# Reshaping a nanobody against ribonuclease VapC

Our starting design was a nanobody that sat against a largely helical face of the bacterial ribonuclease VapC, touching it with all three CDR loops.

The target sequence: MRFLLDTNACVDYLTGRYPKAVKRIQESSPEDLCLSSVVVAELRYGADHSARRRTNHARIDALLAEIECLDFDLRAAAAYGRVRAQLEAAGRPIGPNDMLIAAHALSRRLSVVTDNVAEFGRVRGLKVRNWRQ

The starting nanobody: QVQLQESGGGLVQAGGSLRLSCAASGRTSGILSMAWFRQTPGKEREFVAAIGLLKGTTLYADSVKGRLTISRGNAKNTVSLQMNVLKPDDTAVYYCAASRTLTRDDYDYWGQGTQVTVSS

The two are predicted to dock like this:
Amino acid sequence: MRFLLDTNACVDYLTGRYPKAVKRIQESSPEDLCLSSVVVAELRYGADHSARRRTNHARIDALLAEIECLDFDLRAAAAYGRVRAQLEAAGRPIGPNDMLIAAHALSRRLSVVTDNVAEFGRVRGLKVRNWRQ
Amino acid sequence: QVQLQESGGGLVQAGGSLRLSCAASGRTSGILSMAWFRQTPGKEREFVAAIGLLKGTTLYADSVKGRLTISRGNAKNTVSLQMNVLKPDDTAVYYCAASRTLTRDDYDYWGQGTQVTVSS
């Protein structure tokens, strides 16, 4: 397990909107990919907020049948405290859910796959990949 | 936009085997699964099997478990249906389908079908 997909990377895959990102996901060994339960929460909210609620939940179900979801656990919580303290000390905040996702990836020594390299790159020690490029 | 091409159909004796293949081409980004359906004259299309294109998670109709096996092919966006211990009741047109979900129904794209005929 090497790569944690952020919410936008999952949306890229589900919609097919960014063919390069889709191709990189398809070429990965499935054992190397995972999701955070925080990402799944954001995807479920997006589905519940959308005009195509049932269809979008079914797409999330298909994704979860194929990619392991990691629960945000106590070691992720410990990493979150360090991440948030670090970002506040540097005066460089990122989105609140992005902090949870970054901490989760750090706690598991995973690279984050995201197009938001500017924000995730602020997290010390986090490996960041942009598969849109 | 997505084209599906089946191959491998034909005539086979009861007890024999066939391997069907299907390849998806065109704008295939966003497809999460591929599936096989079959149809005999005068009946509705029947779900046979589906497979997720990333991990290969499978779904089977109860009627075909143990004899028919869906797998991903060697080429990208290709699936196969291995059909063993064939019976005359397996005679049908077999259709490849593709979807943005992984279900027993609700398929977005369909092939033209390939005939499988099982003789006694």
């Amino acid at each position: 397990m090497r790569f944690l997909l952020d919410t936008n990377a999952c949306v890229d895959y589900l919609t097919g909107r960014y063919p390069k990102a889709v191709k990189r996901i398809q070429e990965s060994s499935p054992e190397d990919l995972c999701l955070s339960s925080v990402v799944v929460a954001e995807l479920r909210y997006g589905a519940d907020h959308s005009a195509r609620r049932r269809t979008n939940h079914a797409r999330i179900d298909a994704l979860l049948a194929e990619i392991e979801c990691l629960d945000f656990d106590l070691r992720a919580a410990a990493a979150y405290g360090r991440v948030r303290a670090q970002l506040e000390a540097a005066g460089r905040p990122i989105g609140p859910n992005d902090m949870l996702i970054a901490a989760h990836a750090l706690s598991r020594r995973l690279s984050v796959v995201t197009d938001n390299v500017a924000e995730f790159g602020r997290v010390r020690g986090l490996k960041v990949r942009n598969w849109r490029q | 936009q997505v084209q599906l091409q089946e191959s491998g159909g034909g005539l086979v004796q009861a007890g024999g085997s066939l391997r069907l293949s299907c390849a998806a081409s065109g704008r295939t980004s966003g497809i999460l699964s591929m599936a096989w359906f079959r149809q005999t004259p005068g009946k509705e299309r029947e779900f046979v099997a589906a497979i997720g294109l990333l991990k290969g998670t499978t779904l089977y109709a109860d009627s075909v478990k143990g004899r028919l096996t869906i797998s991903r092919g060697n080429a990208k966006n290709t699936v196969s249906l291995q059909m063993n211990v064939l019976k005359p009741d397996d005679t049908a047109v077999y259709y490849c389908a593709a979807s943005r979900t992984l279900t027993r129904d609700d398929y977005d794209y369909w092939g033209q079908g390939t005939q499988v005929t099982v003789s006694s």

Residues are numbered sequentially along each chain, without an antibody numbering scheme. CDR1 lay against the target's Y13, G16 and V22. CDR2 gathered around the target's E66, hydrogen-bonding to it largely through backbone atoms, while CDR3 rested on the target's A58, R59 and A62.

Every structure and binding outcome here was computed, and none was measured. Each variant carried one substitution in the nanobody and was compared with the working design, the best up to that point.

## S29G

We begin in CDR1, where S29G was predicted to improve binding. Serine had hydrogen-bonded to the target's G16 backbone and touched V22; glycine only grazed them. However, the nanobody's L32 now reached the target's L14 and A62, and its L54 reached Y13. Losing the side chain perhaps let the loops settle closer. G29 entered the working design.

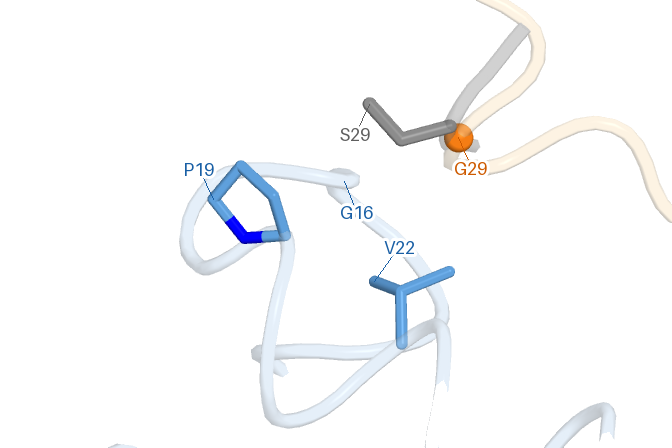
S29G beside the target's G16, P19 and V22, with the old side chain gray, the new one orange and target residues blue. In every panel, a dashed line is a polar contact in that particular model; the text goes by what most predictions agree on, which may be fewer bonds.

## L32D

Also in CDR1, L32D was predicted to impair binding severely. Leucine had nestled among the target's Y13, L14 and A62, whereas aspartate yielded no reliable bound structure. Burying a charge on such a nonpolar patch was probably too costly, and leucine stayed.

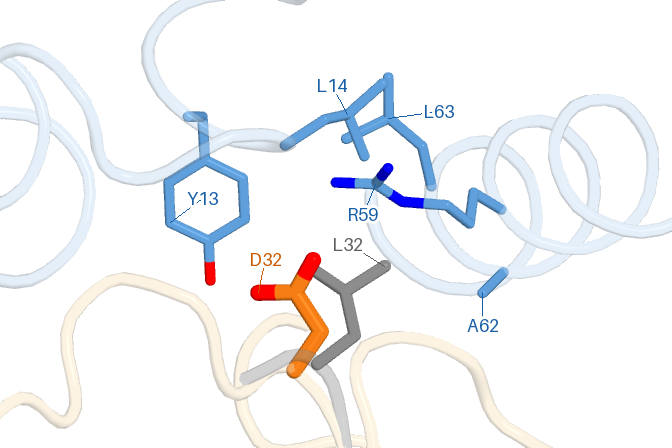
L32D, laid onto the earlier design's pose, near the target's Y13, L14, R59, A62 and L63.

## L32M

Methionine at the same position, L32M, was predicted to improve binding. It kept the contacts with the target's Y13 and A62 and exchanged L14 for L63. Its flexible, unbranched chain may have followed this hydrophobic surface better than leucine could. M32 was carried forward.

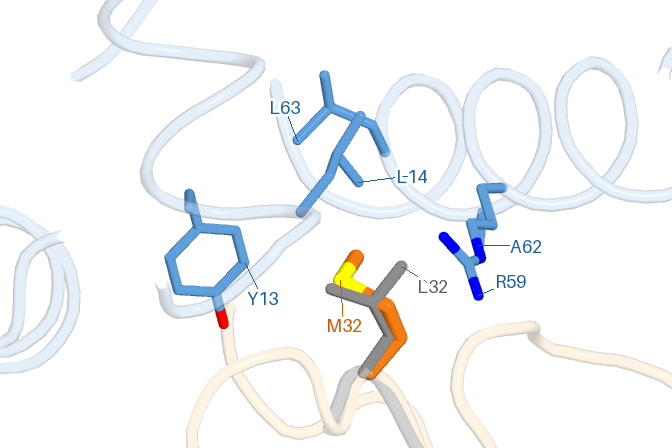
L32M among the target's Y13, L14, R59, A62 and L63.

## L54Y

Moving to CDR2, L54Y was predicted to impair binding sharply. Leucine had lain against the target's Y13, I25, E66 and I67, with its backbone bonded to E66. Tyrosine gave no trustworthy placement, possibly because this mostly greasy pocket could not accommodate its hydroxyl. The variant was dropped.

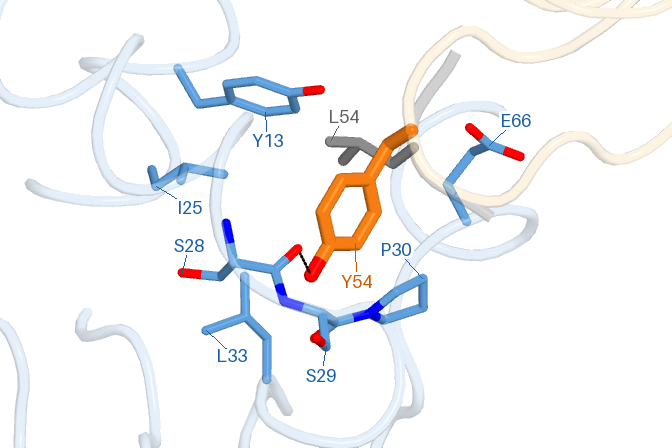
L54Y with the target's Y13, I25, S28, S29, P30, L33 and E66.

## L54F

With L54F, the prediction was for improved binding. Phenylalanine retained leucine's contacts and also reached the target's L33, suggesting that a nonpolar ring filled the pocket more fully. The nanobody's K55 left the target's P30, but CDR1 gained hydrogen bonds, from T28 to the target's Q26 and from the G30 and I31 backbones to its Y13. F54 joined the working design.

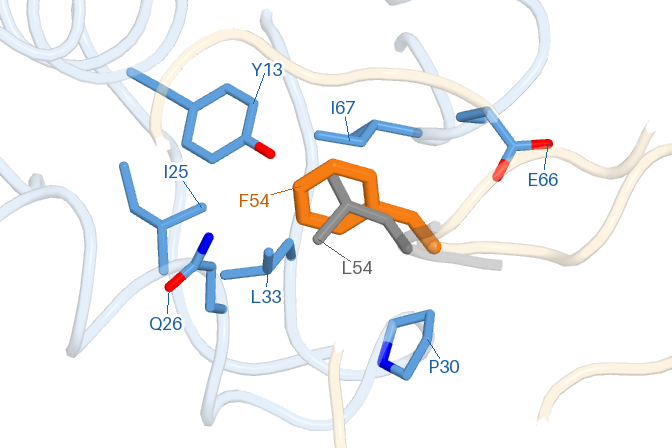
L54F among the target's Y13, I25, Q26, P30, L33, E66 and I67.

## G56D

Further along CDR2, G56D was predicted to impair binding greatly. Glycine's backbone had hydrogen-bonded to the target's E66, and with aspartate no convincing complex emerged. A side chain may have distorted this turn, and this one also brought negative charge toward a glutamate. Glycine remained.

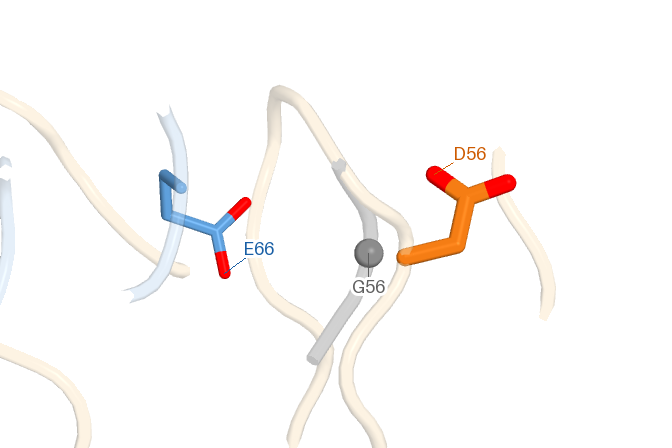
G56D next to the target's E66.

## T57F

Next door, T57F was also predicted to impair binding heavily. Threonine had hydrogen-bonded to the target's A65 backbone and to E66; phenylalanine, which has no hydroxyl, merely brushed them. The nanobody's F54 also lost the target's L33 and I67, so the disturbance apparently spread along the loop. Threonine was kept.

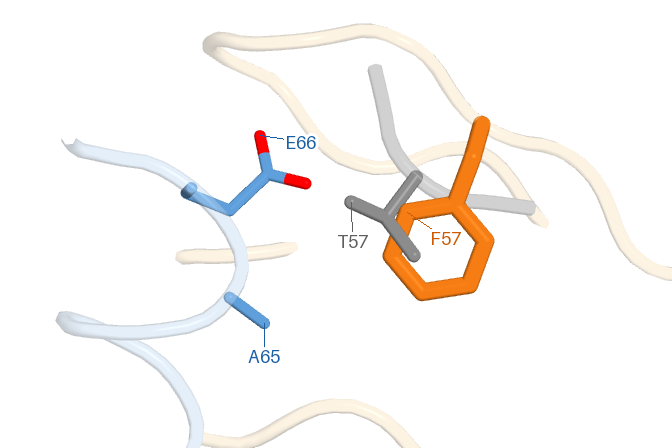
T57F beside the target's A65 and E66.

## G29L

Back in CDR1, G29L was predicted to impair binding substantially. Where glycine had only skimmed the target, leucine pressed against its P19 and V22. But the hydrogen bonds from the nanobody's T28, G30 and I31 disappeared, as though the added bulk had propped the loop away. The substitution was discarded.

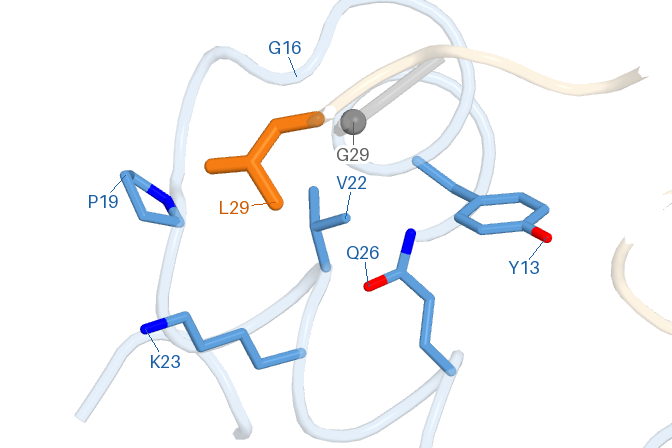
G29L near the target's Y13, G16, P19, V22, K23 and Q26.

## T57I

For T57I in CDR2, the prediction was strongly impaired binding. Isoleucine is branched like threonine, yet the hydrogen bonds to the target's A65 and E66 vanished. The nanobody's G56 lost its bond to E66, F54 again lost the target's L33 and I67, and new contacts elsewhere did not compensate. Threonine stayed, and its hydroxyl now looked like the important feature.

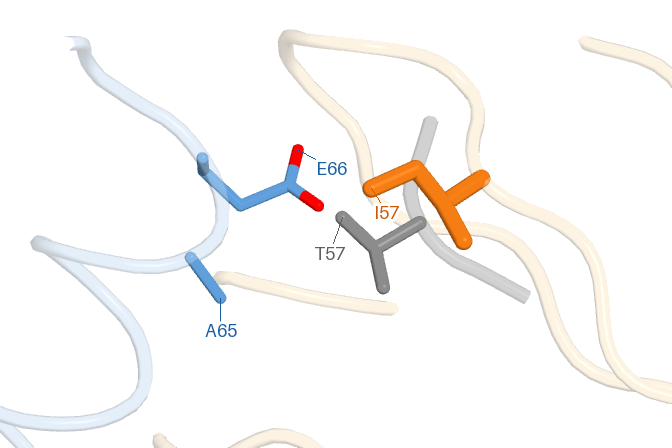
T57I beside the target's A65 and E66.

## T28N

The CDR1 substitution T28N was predicted to impair binding markedly. Both threonine and asparagine hydrogen-bonded to the target's Q26, so the contacts offered no explanation. The working design kept T28.

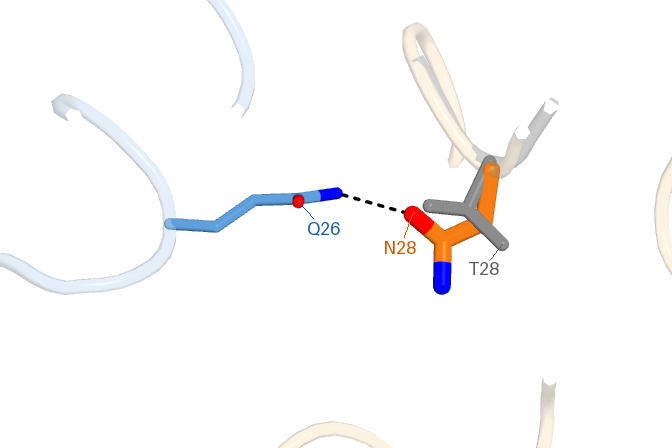
T28N facing the target's Q26.

## G30R

Nearby, G30R was predicted to impair binding severely. Glycine had formed a backbone-to-backbone hydrogen bond with the target's Y13, while arginine left the nanobody without a dependable docked position. So close an approach probably left no room for a long, charged side chain. Glycine was retained.

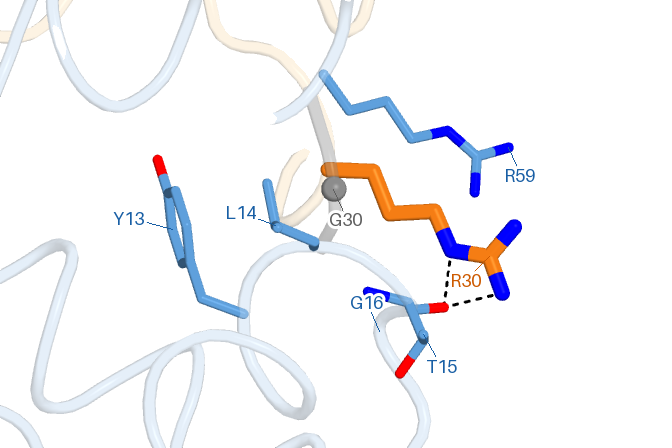
G30R near the target's Y13, L14, T15, G16 and R59.

## F54H

Returning to CDR2, F54H was predicted to impair binding greatly. Histidine kept the backbone bond to the target's E66 and touched P30, but gave up Y13, I25, L33 and I67. In CDR1, T28 and I31 lost their hydrogen bonds. Taken with tyrosine, this suggested that the pocket disfavored polar rings. F54 stayed.

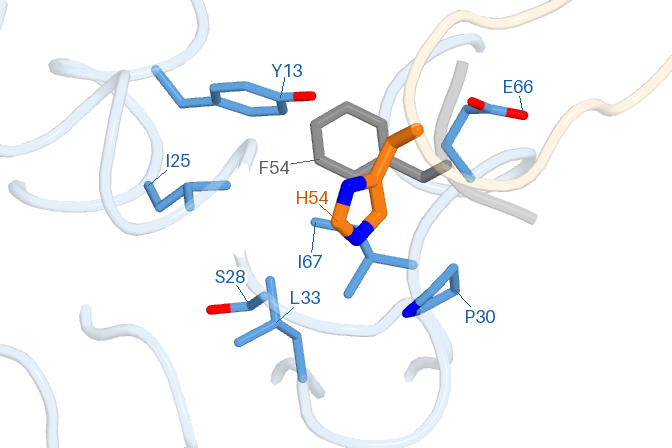
F54H with the target's Y13, I25, S28, P30, L33, E66 and I67.

## R100H

Now to CDR3, where R100H was predicted to improve binding. Arginine had lain against the target's R59, putting positive charges close together. Histidine, mostly uncharged at neutral pH, kept that contact and added a hydrogen bond to R59, plausibly turning repulsion into attraction. H100 entered the working design.

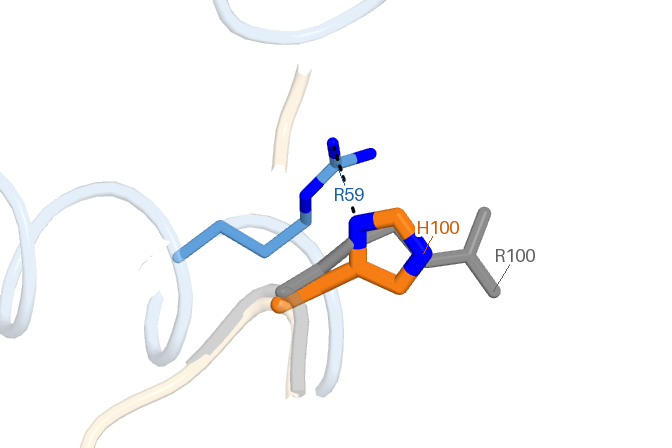
R100H beside the target's R59.

## G56L

In CDR2, G56L was predicted to impair binding sharply. Leucine lost glycine's backbone bond to the target's E66, and the neighboring T57 lost its bonds to the target's A65 and E66, although a few contacts formed elsewhere. Since leucine is neutral, charge alone seemed unlikely to explain this position's intolerance; the turn probably needed glycine, which stayed.

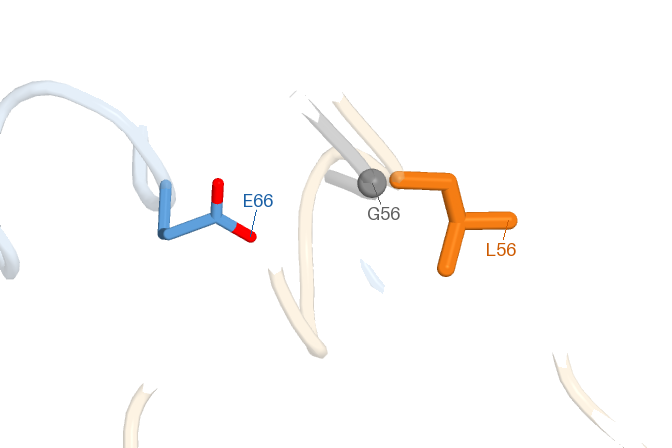
G56L next to the target's E66.

## G29D

Placing aspartate in CDR1, G29D, was predicted to impair binding heavily. It leaned on the target's G16 and V22, which glycine had scarcely reached, but gained no hydrogen bond. Crowding, or a charge against a nonpolar surface, may have been responsible. It was not adopted.

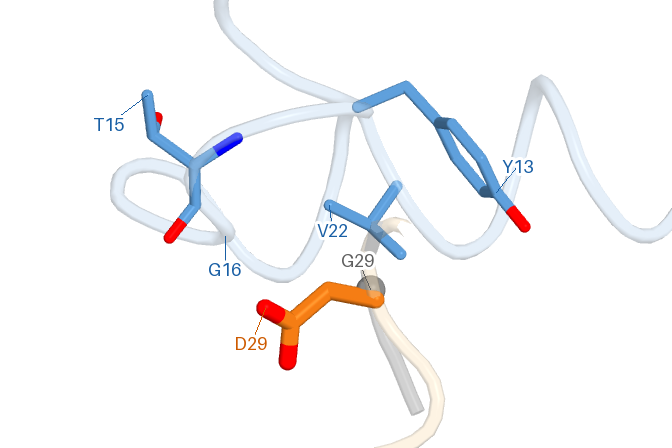
G29D near the target's Y13, T15, G16 and V22.

## G29S

Restoring the original residue, G29S, was predicted to impair binding substantially. Serine touched the target's G16 without recovering the hydrogen bond it had made in the starting design. The contacts did not account for so large a drop, though even a small side chain seemed unwelcome here. G29 remained.

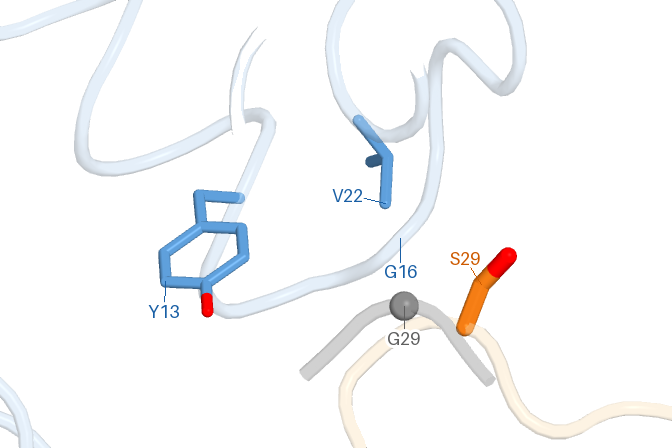
G29S near the target's Y13, G16 and V22.

## G52A

In CDR2, G52A was predicted to impair binding. Both glycine and alanine made only glancing contact with the target's E66, yet the nanobody's L53, K55 and G56 lost backbone hydrogen bonds to it. The added methyl group probably shifted the loop, and new contacts from the nanobody's R27 to the target's T15 and G16 did not offset that. Glycine was kept.

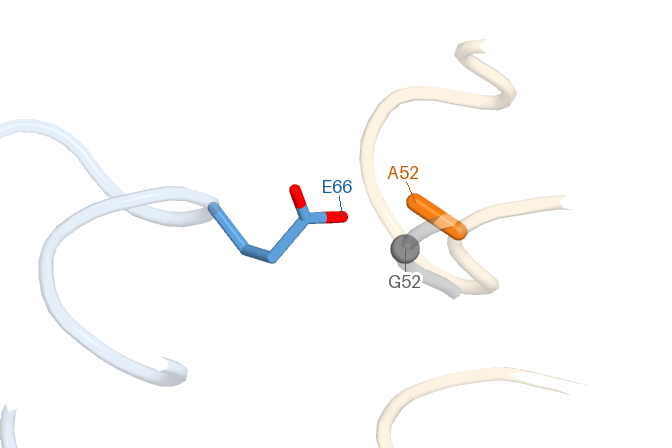
G52A near the target's E66.

## L102I

In CDR3, L102I was predicted to leave binding essentially unchanged. Leucine by then only skirted the target's A62, A65 and E66, while isoleucine sat more firmly against A62 and E66. That extra contact apparently counted for little, and the working design kept leucine.

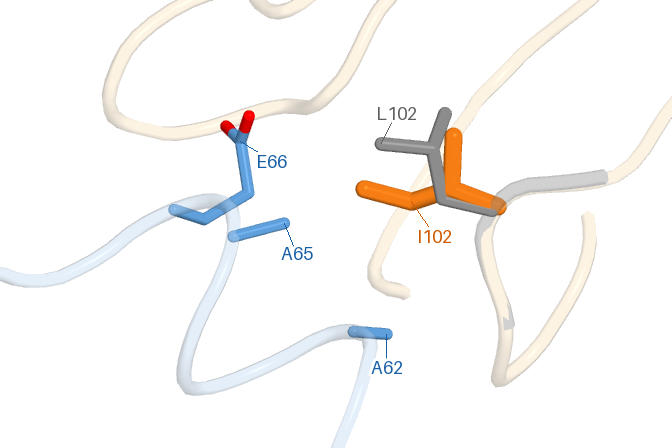
L102I beside the target's A62, A65 and E66.

## What this target wants from a binder

The best design combined S29G, L32M, L54F and R100H. It was predicted to bind far better than the starting nanobody, with a confidently modelled interface.

Its sequence: QVQLQESGGGLVQAGGSLRLSCAASGRTGGIMSMAWFRQTPGKEREFVAAIGLFKGTTLYADSVKGRLTISRGNAKNTVSLQMNVLKPDDTAVYYCAASHTLTRDDYDYWGQGTQVTVSS

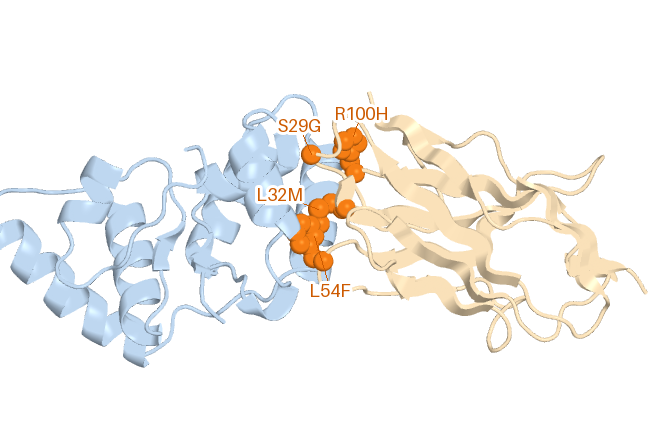
The whole final complex, with the target pale blue, the nanobody pale orange and side chains that differ from the start shown as orange spheres.

So what should we take away? The predictions favored a nonpolar core: phenylalanine at nanobody position 54, among the target's Y13, I25, L33 and I67, and methionine at 32, against its Y13, A62 and L63. Polar rings at 54 and a negative charge at 32 were strongly disfavored.

Around that core, the predictions favored loops able to bring their backbones close, CDR1 to the target's Y13 and CDR2 to its E66. That meant glycine at nanobody positions 29, 30, 52 and 56, where every side chain tried did worse, even when it added contacts.

Finally, they favored particular polar partners: the nanobody's T57 for the target's A65 and E66, in preference to a hydrophobic residue; T28 for the target's Q26, where asparagine was a poor replacement; and H100 for the target's R59, in preference to another positive charge.